User: What surface of the target, a cAMP-binding domain transcriptional regulator from Bacteroidota, does this 93-residue minibinder cover?

Target: MQKHNLTACPLFMRLNAEVIDELIENTIVEKKIYSKGDLIVKQGSSIDYLYLLVDGKVSTEMITSEGNIINIDILEAVVPLAIAFTYAAMPRFPVAVVAMQPTEIYLLSKEKFLRQMMNNEVLFRNFLRITTSFTVFLSAKVAMLSTKSLKSKVALYILNNTTQQQPHFTPKHNQTQLAEYLGVQRPSLARTLGELISDGAIVTQNRKITVLDRRYLEKLVF

Starting binder: SDSDSSSEDLIKKIIEIISELTEVVYEAIKGFFAGGSPSSPEFKKEMLEKIRKKFQKIMEMVDNNPSNSSIKKIVDEIVDIVMDKIAKLFRRR

Predicted starting complex, target first:
């Protein structure tokens, strides 16, 4: 009970607890504990370890060029963080990771874990499944964004001009200018704004746009 | 390659290419938010082609290392499933 049950981790599927314990013992560098709200990793920082979320819950967040935060996903223990990027040539965190509650992370040696994968076909298979499943997930996001690009573009525009603390703004562009800015026809933009209002995501008053459901807009983008 | 490699070298190279594949798709997402035009059929076709090339490279590496039949079985199974799923995603809309 004092140690975490790691057998639920997809990375360790079909491995018994004794094998997992030995793998962790031979690869672990550090155990880190975080409080709710702590920044675990900064977007764009180097991935120097394999990060294993062993207890708790985190949000993954992208910070836009305007400084706004878009929640990408919520992850619960037990899972690796950014495993699909960890062994890239220039491994960087694609998102920030923030603790949503008390959270424990194991930092594993990348080189020792790689050697474990080279010598354990089950672990190698699990890595391929997780990484390729993440590729499928990202591809689905690309496909969705491409299919609903105007609605997603409008949602991103609104997210970039608002925050949780200031959920409203008045666009600098009128609707004709905004349609030109987004590269679309004005009737399509008007219909899209109407859909967002009908969905309960925003309300407009004169030219002021107020976000009613920020998570809904985030899901349209991600 | 022309020479035999240990299964450790093959696995390491496969892991590296899989990680590069993820970066290809991630860079496409970043490009969308940097003002690219990801909604065109040309964009979807280009993305699928980049993904297919990465998997093709992995399959060629595995085929050039015939002593690694268990690794080949693992890779072939996963690549077939994943490529089918991704191709369907880009054909549906």
């Amino acid at each position: 009970m004092q140690k975490h049950n790691l057998t639920a981790c997809p990375l360790f599927m079909r491995l018994n607890a004794e094998v997992i314990d030995e793998l962790i013992e031979n690869t672990i560098v550090e155990k880190k504990i975080y409080s709710k709200g702590d920044l675990i990793v900064k977007q764009g920082s180097s991935i120097d370890y394999l990060y294993l979320l062993v207890d708790g819950k985190v949000s993954t967040e992208m910070i836009t060029s305007e400084g706004n935060i878009i929640n990408i996903d919520i992850l619960e223990a037990v899972v690796p963080l950014a495993i699909a990027f960890t062994y890239a040539a220039m491994p960087r965190f694609p998102v920030a990771v923030v603790a949503m509650q008390p959270t424990e992370i194991y930092l594993l040696s990348k080189e020792k874990f790689l050697r474990q994968m080279m010598n354990n076909e089950v672990l190698f298979r699990n890595f391929l499944r997780i990484t390729t499943s993440f590729t499928v997930f990202l591809s689905a996001k690309v496909a969705m964004l491409s299919t609903k690009s105007l609605k997603s573009k409008v949602a991103l525009y609104i997210l970039n001009n608002t925050t949780q603390q200031q959920p409203h703004f008045t666009p600098k562009h009128n609707q004709t200018q905004l349609a030109e800015y987004l590269g679309v026809q004005r009737p399509s933009l008007a219909r899209t704004l109407g859909e967002l209002i009908s969905d309960g995501a925003i309300v407009t008053q004169n030219r002021k746009i107020t976000v009613l459901d920020r998570r809904y807009l985030e899901k349209l983008v991600f | 390659s022309d020479s035999d490699s240990s299964s450790e070298d093959l696995i390491k190279k496969i892991i590296e290419i899989i990680s590069e594949l993820t970066e290809v798709v991630y860079e496409a997402i970043k490009g969308f938010f940097a003002g690219g035009s990801p909604s065109s059929p040309e964009f979807k076709k280009e993305m699928l082609e980049k993904i297919r090339k990465k998997f093709q490279k992995i399959m060629e590496m595995v085929d050039n290392n015939p002593s690694n039949s268990s690794i080949k079985k693992i890779v072939d199974e996963i690549v077939d499933i994943v490529m089918d799923k991704i191709a369907k995603l880009f054909r549906r809309r």

Advisor: A largely hydrophobic, helical surface running from target L114 to S146, plus the neighboring patch around F85 and P94. Binder helices 1 and 3 supply most of the contact. All structures and binding outcomes here are computational estimates, not measurements. The baseline means the best design so far.

User: Would swapping the starting design for Y26L/F43Q/S70E improve binding? Binder Y26 touches target F85 and hydrogen-bonds to P94's backbone, F43 meets target V142, and S70 hydrogen-bonds to target E121.

Advisor: No, a large predicted setback. L26 keeps only F85, Q43 has no steady partner, and E70 puts negative charge beside E121. Lost packing and repulsion could both contribute.

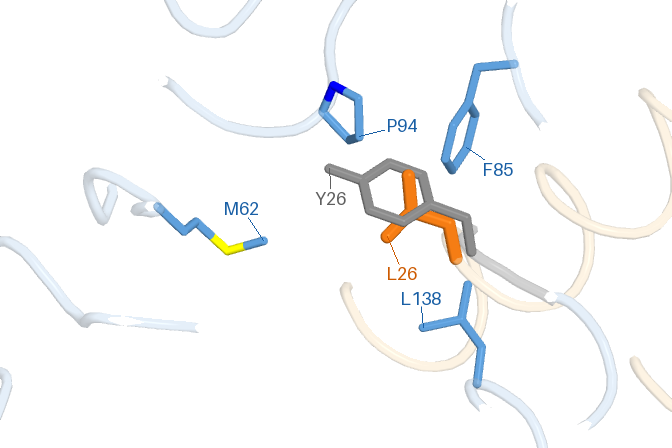
Y26L near target F85 and P94, with the old side chain gray, the new one orange and target residues blue. Dashes in these pictures mark polar contacts in a single prediction; the text follows the consensus of the predictions, so the two can differ.

User: What is the expected effect of E8D/F32Y/I51K? E8 contacts target M118, F32 rests on target L145, and I51 grazes target S139.

Advisor: It is expected to diminish binding greatly. The mutant cannot be placed reliably on the target, so contacts offer no explanation.

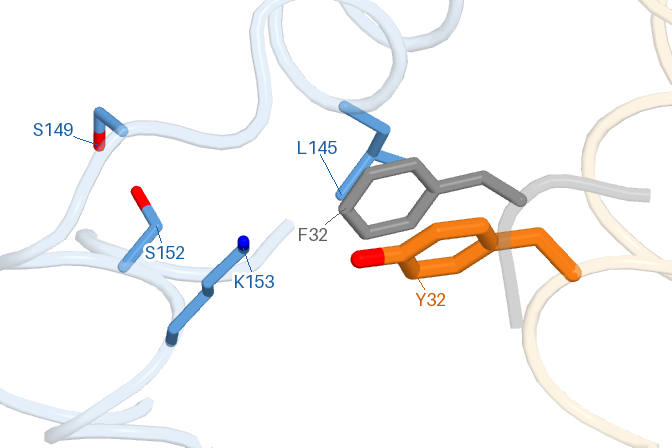
F32Y near target L145 and K153.

User: How would you classify F32H/F33H/V75I? Both phenylalanines touch target L145, F33 also reaches L156, V221 and F222, and V75 brushes target L128.

Advisor: Affinity-reducing, as predicted. H32 adds a hydrogen bond to L145's backbone, but H33 leaves L156, V221 and F222 for T64 and I70. I75 changes little. The more polar rings may suit this greasy patch poorly.

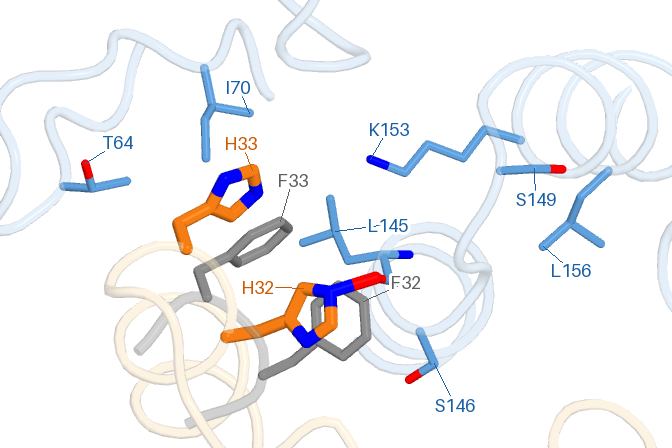
F32H and F33H near target I70, L145 and L156.

User: Does V25T/F55L/L89A reduce affinity? V25 touches target L138, F55 has no stable target contact, and L89 covers target S139 and A140.

Advisor: No, predicted affinity stays about level, and the baseline stands. T25, shaped like valine, retains L138, L55 stays off the interface, and A89 keeps A140.

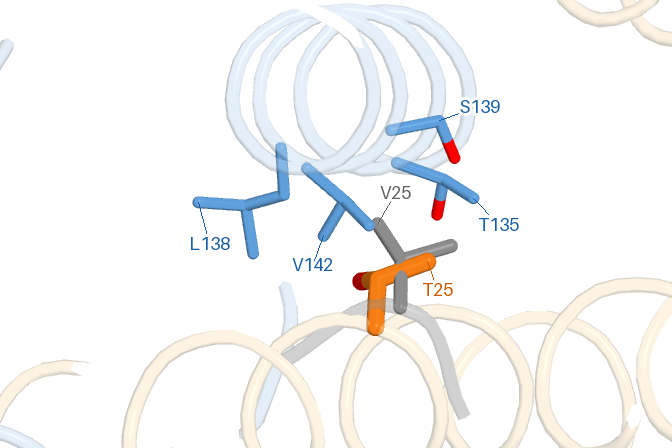
V25T near target L138 and V142.

User: Would replacing the baseline with F32P help? That is the ring against target L145.

Advisor: No, it is a modelled setback. P32 only skims target L156. Proline gives up the L145 contact and lacks the backbone NH a helix needs, either of which could matter.

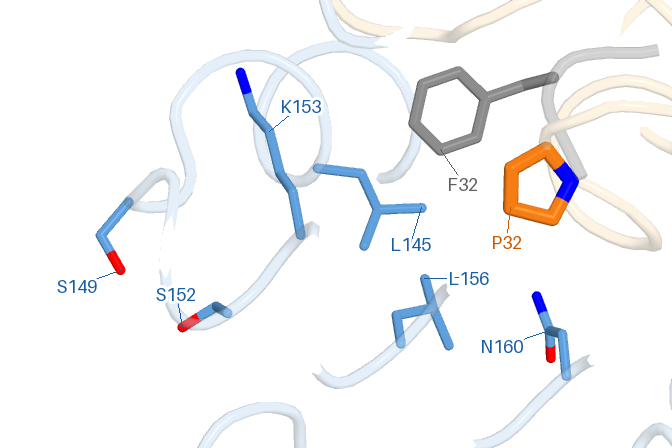
F32P near target L145 and L156.

User: What should I expect from S19M/E77Q/F90I? S19 touches target Y87 and A88, E77 forms a salt bridge with target R125, and F90 covers target S139, V142 and A143.

Advisor: Essentially no expected effect. M19 extends to target A84, F85, F127 and T131, Q77 hydrogen-bonds to R125, and I90 loses steady contact. Gains and losses may cancel.

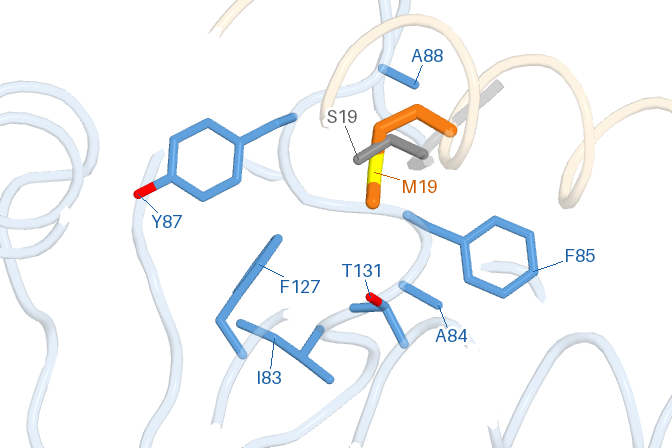
S19M near target F85, Y87 and F127.

User: Classify Y26W, which replaces the tyrosine against target F85 and P94.

Advisor: Affinity-enhancing in the prediction, so it becomes the baseline. W26 loses the backbone hydrogen bond but keeps both neighbors and adds target M62, V95 and L138. Filling this hydrophobic pocket apparently matters more than that bond, consistent with the smaller leucine's poor showing in a combined mutant.

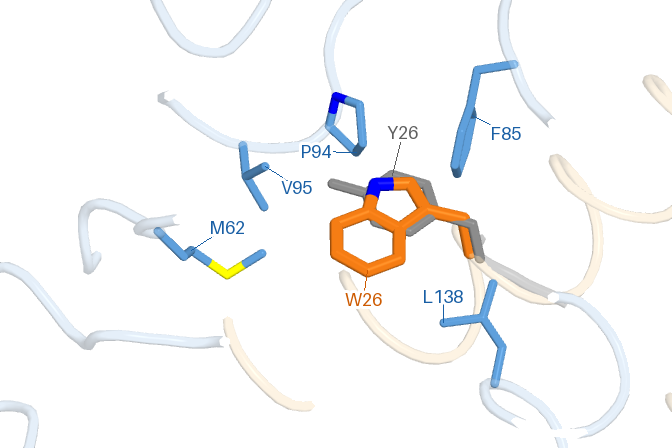
Y26W near target M62, F85, P94, V95 and L138.

User: Does G35D/I71F/I78V lower affinity? G35 has no regular target partner, I71 touches target F124, and I78 lies against target L128, R129 and T132.

Advisor: Yes, it lowers predicted affinity. D35 finds no partner, F71 adds target M118 and E121, and V78 loses R129. Binder I14 and L21 also lose contacts. The shorter valine or bulkier phenylalanine may disturb the fit.

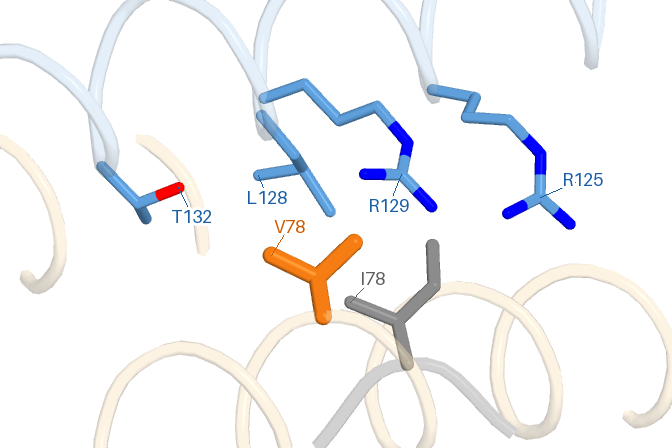
I78V near target L128, R129 and T132.

User: Would E8Y/I29W/G36E improve on the baseline? E8 touches target M118, I29 meets target L138 and V142, and G36 makes no lasting target contact.

Advisor: Yes, a predicted improvement, and all three mutations carry forward alongside W26. Y8 lies against target E111, L114 and R115, W29 reaches target M62, I72 and K141, and E36 stays free. The broad rings plausibly cover more surface, though neither is tested alone.

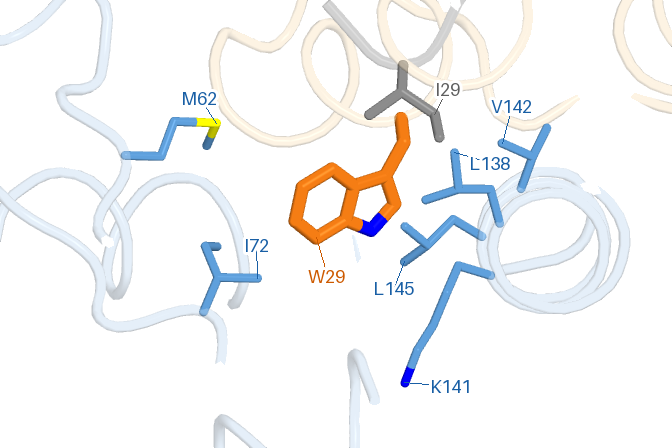
I29W near target M62, I72 and K141.

User: What is I78W expected to do? In this baseline, I78 touches target R125, L128 and T132.

Advisor: It is expected to weaken binding. W78 keeps L128 and hydrogen-bonds to T132, but loses R125, while binder I18 and I71 lose contacts. With the valine-containing mutant also faring worse, this site seems to favor isoleucine's size and shape.

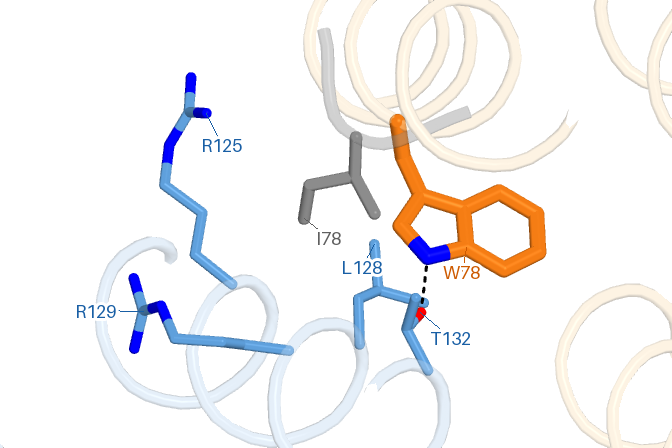
I78W near target R125, L128 and T132.

User: Which class fits I11V/S39A/M47G? I11 touches target L114, M118 and F124. S39 meets target S146 and K153 and hydrogen-bonds to L145's backbone, while M47 grazes target V142.

Advisor: Strongly affinity-reducing, by prediction. V11 loses L114, A39 loses the hydrogen bond and most contact, and G47 has no steady partner. Glycine may also destabilize helix 2, but the causes cannot be separated.

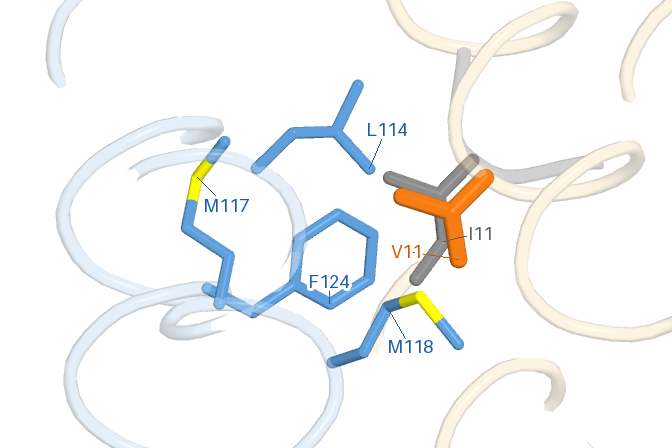
I11V near target L114, M118 and F124.

User: Does E16Q, next to target A89, cost affinity?

Advisor: No, computed affinity is about unchanged, so E16 stays. Q16 touches target A88 and A89. With no salt bridge to lose, the charge seems dispensable.

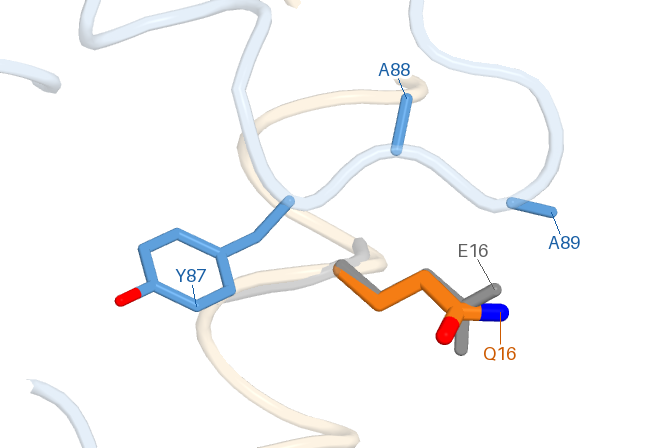
E16Q near target A88 and A89.

User: Would switching to F32L/V75A/K88F be an improvement? F32 now touches target V142, L145 and S146, V75 meets target F124, and K88 has no consistent target contact.

Advisor: No, a predicted step backward. L32 keeps V142 and L145, A75 loses F124, and F88 gains no partner. Binder F33 and S39 lose hydrogen bonds too. Any of the mutations might be responsible.

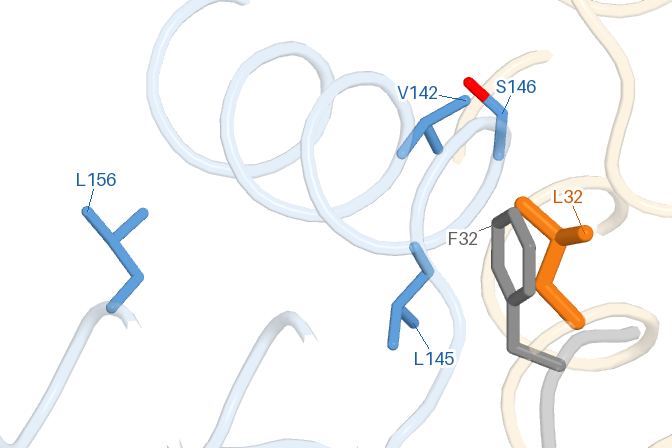
F32L near target V142, L145 and S146.

User: What effect is expected of I15L/E23F/L89I? I15 touches target Y87, M117 and F127, E23 meets target F85, and L89 covers target S139 and A140.

Advisor: Little or no expected effect, and the baseline remains. L15 loses M117, F23 only brushes F85, and I89 keeps both partners. The leucine and isoleucine exchanges probably preserve enough packing.

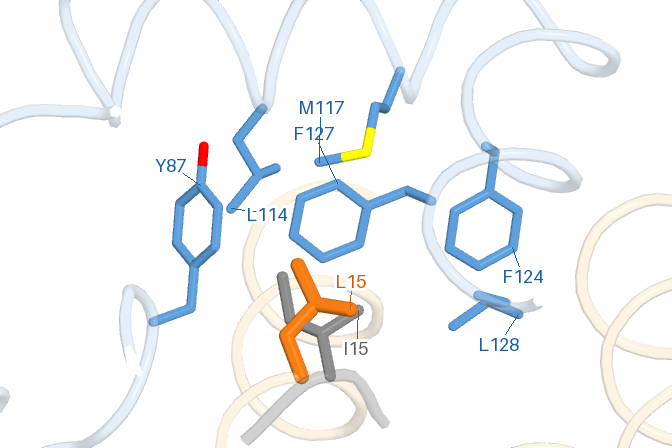
I15L near target Y87, M117 and F127.

User: How would you classify F32L alone, against target V142, L145 and S146?

Advisor: Predicted neutral, so F32 stays. L32 retains V142 and L145, suggesting that a helix-friendly hydrophobic residue suffices. The F32L/V75A/K88F setback therefore probably involves V75A, K88F or both.

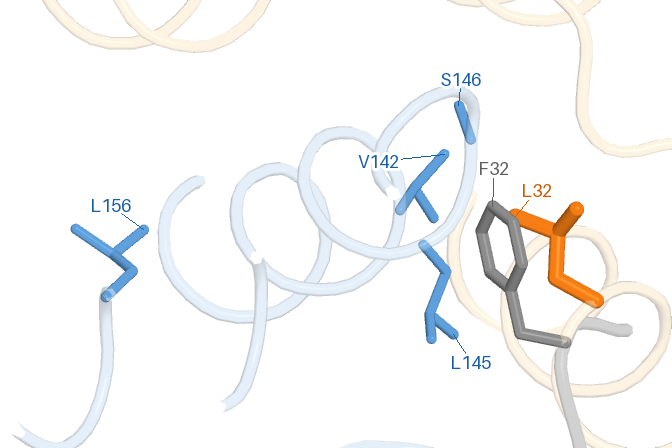
F32L near target V142 and L145.

User: Does I74M reduce affinity? I74 touches target E121, F124 and R125.

Advisor: No, modelled affinity is much the same. M74 keeps these and adds target L128, perhaps offset by contacts lost at binder I71, V75 and I78.

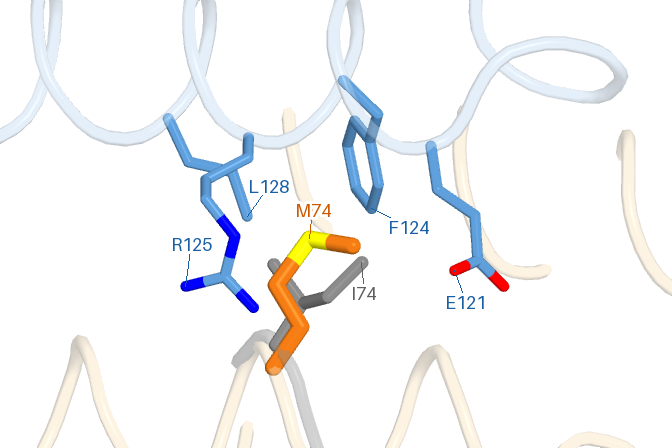
I74M near target F124, R125 and L128.

User: Which design is best overall, and what does this target want?

Advisor: The best carries E8Y/Y26W/I29W/G36E. It is predicted to bind better than the start, with a confidently modelled interface.

Its sequence: SDSDSSSYDLIKKIIEIISELTEVVWEAWKGFFAGESPSSPEFKKEMLEKIRKKFQKIMEMVDNNPSNSSIKKIVDEIVDIVMDKIAKLFRRR

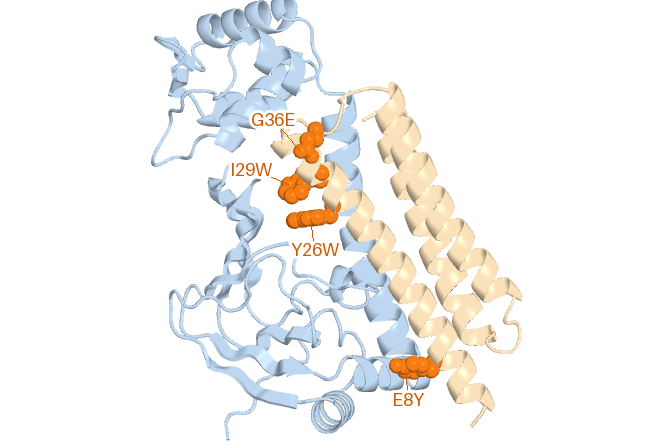
The whole final complex, with the target pale blue, the binder pale orange and side chains that differ from the start as orange spheres.

The predictions favor broad hydrophobic coverage from helix 1. The clearest case is tryptophan at binder position 26, in the pocket between target M62, F85 and P94. Y8 and W29 extend that coverage, although their support comes jointly with E36. Position 32 suits phenylalanine or leucine against target L145, and on helix 3, position 78 favors isoleucine against target L128 and T132.

Combined mutants suggest, less firmly, keeping hydrophobic I11, F33, M47 and V75, along with hydrogen-bonding S39 and S70. Positions 16 and 74 tolerate conservative changes. The predictions argue against proline at 32 and tryptophan at 78 and, more tentatively, against shrinking position 26, putting histidines at 32 and 33, or placing negative charge beside target E121.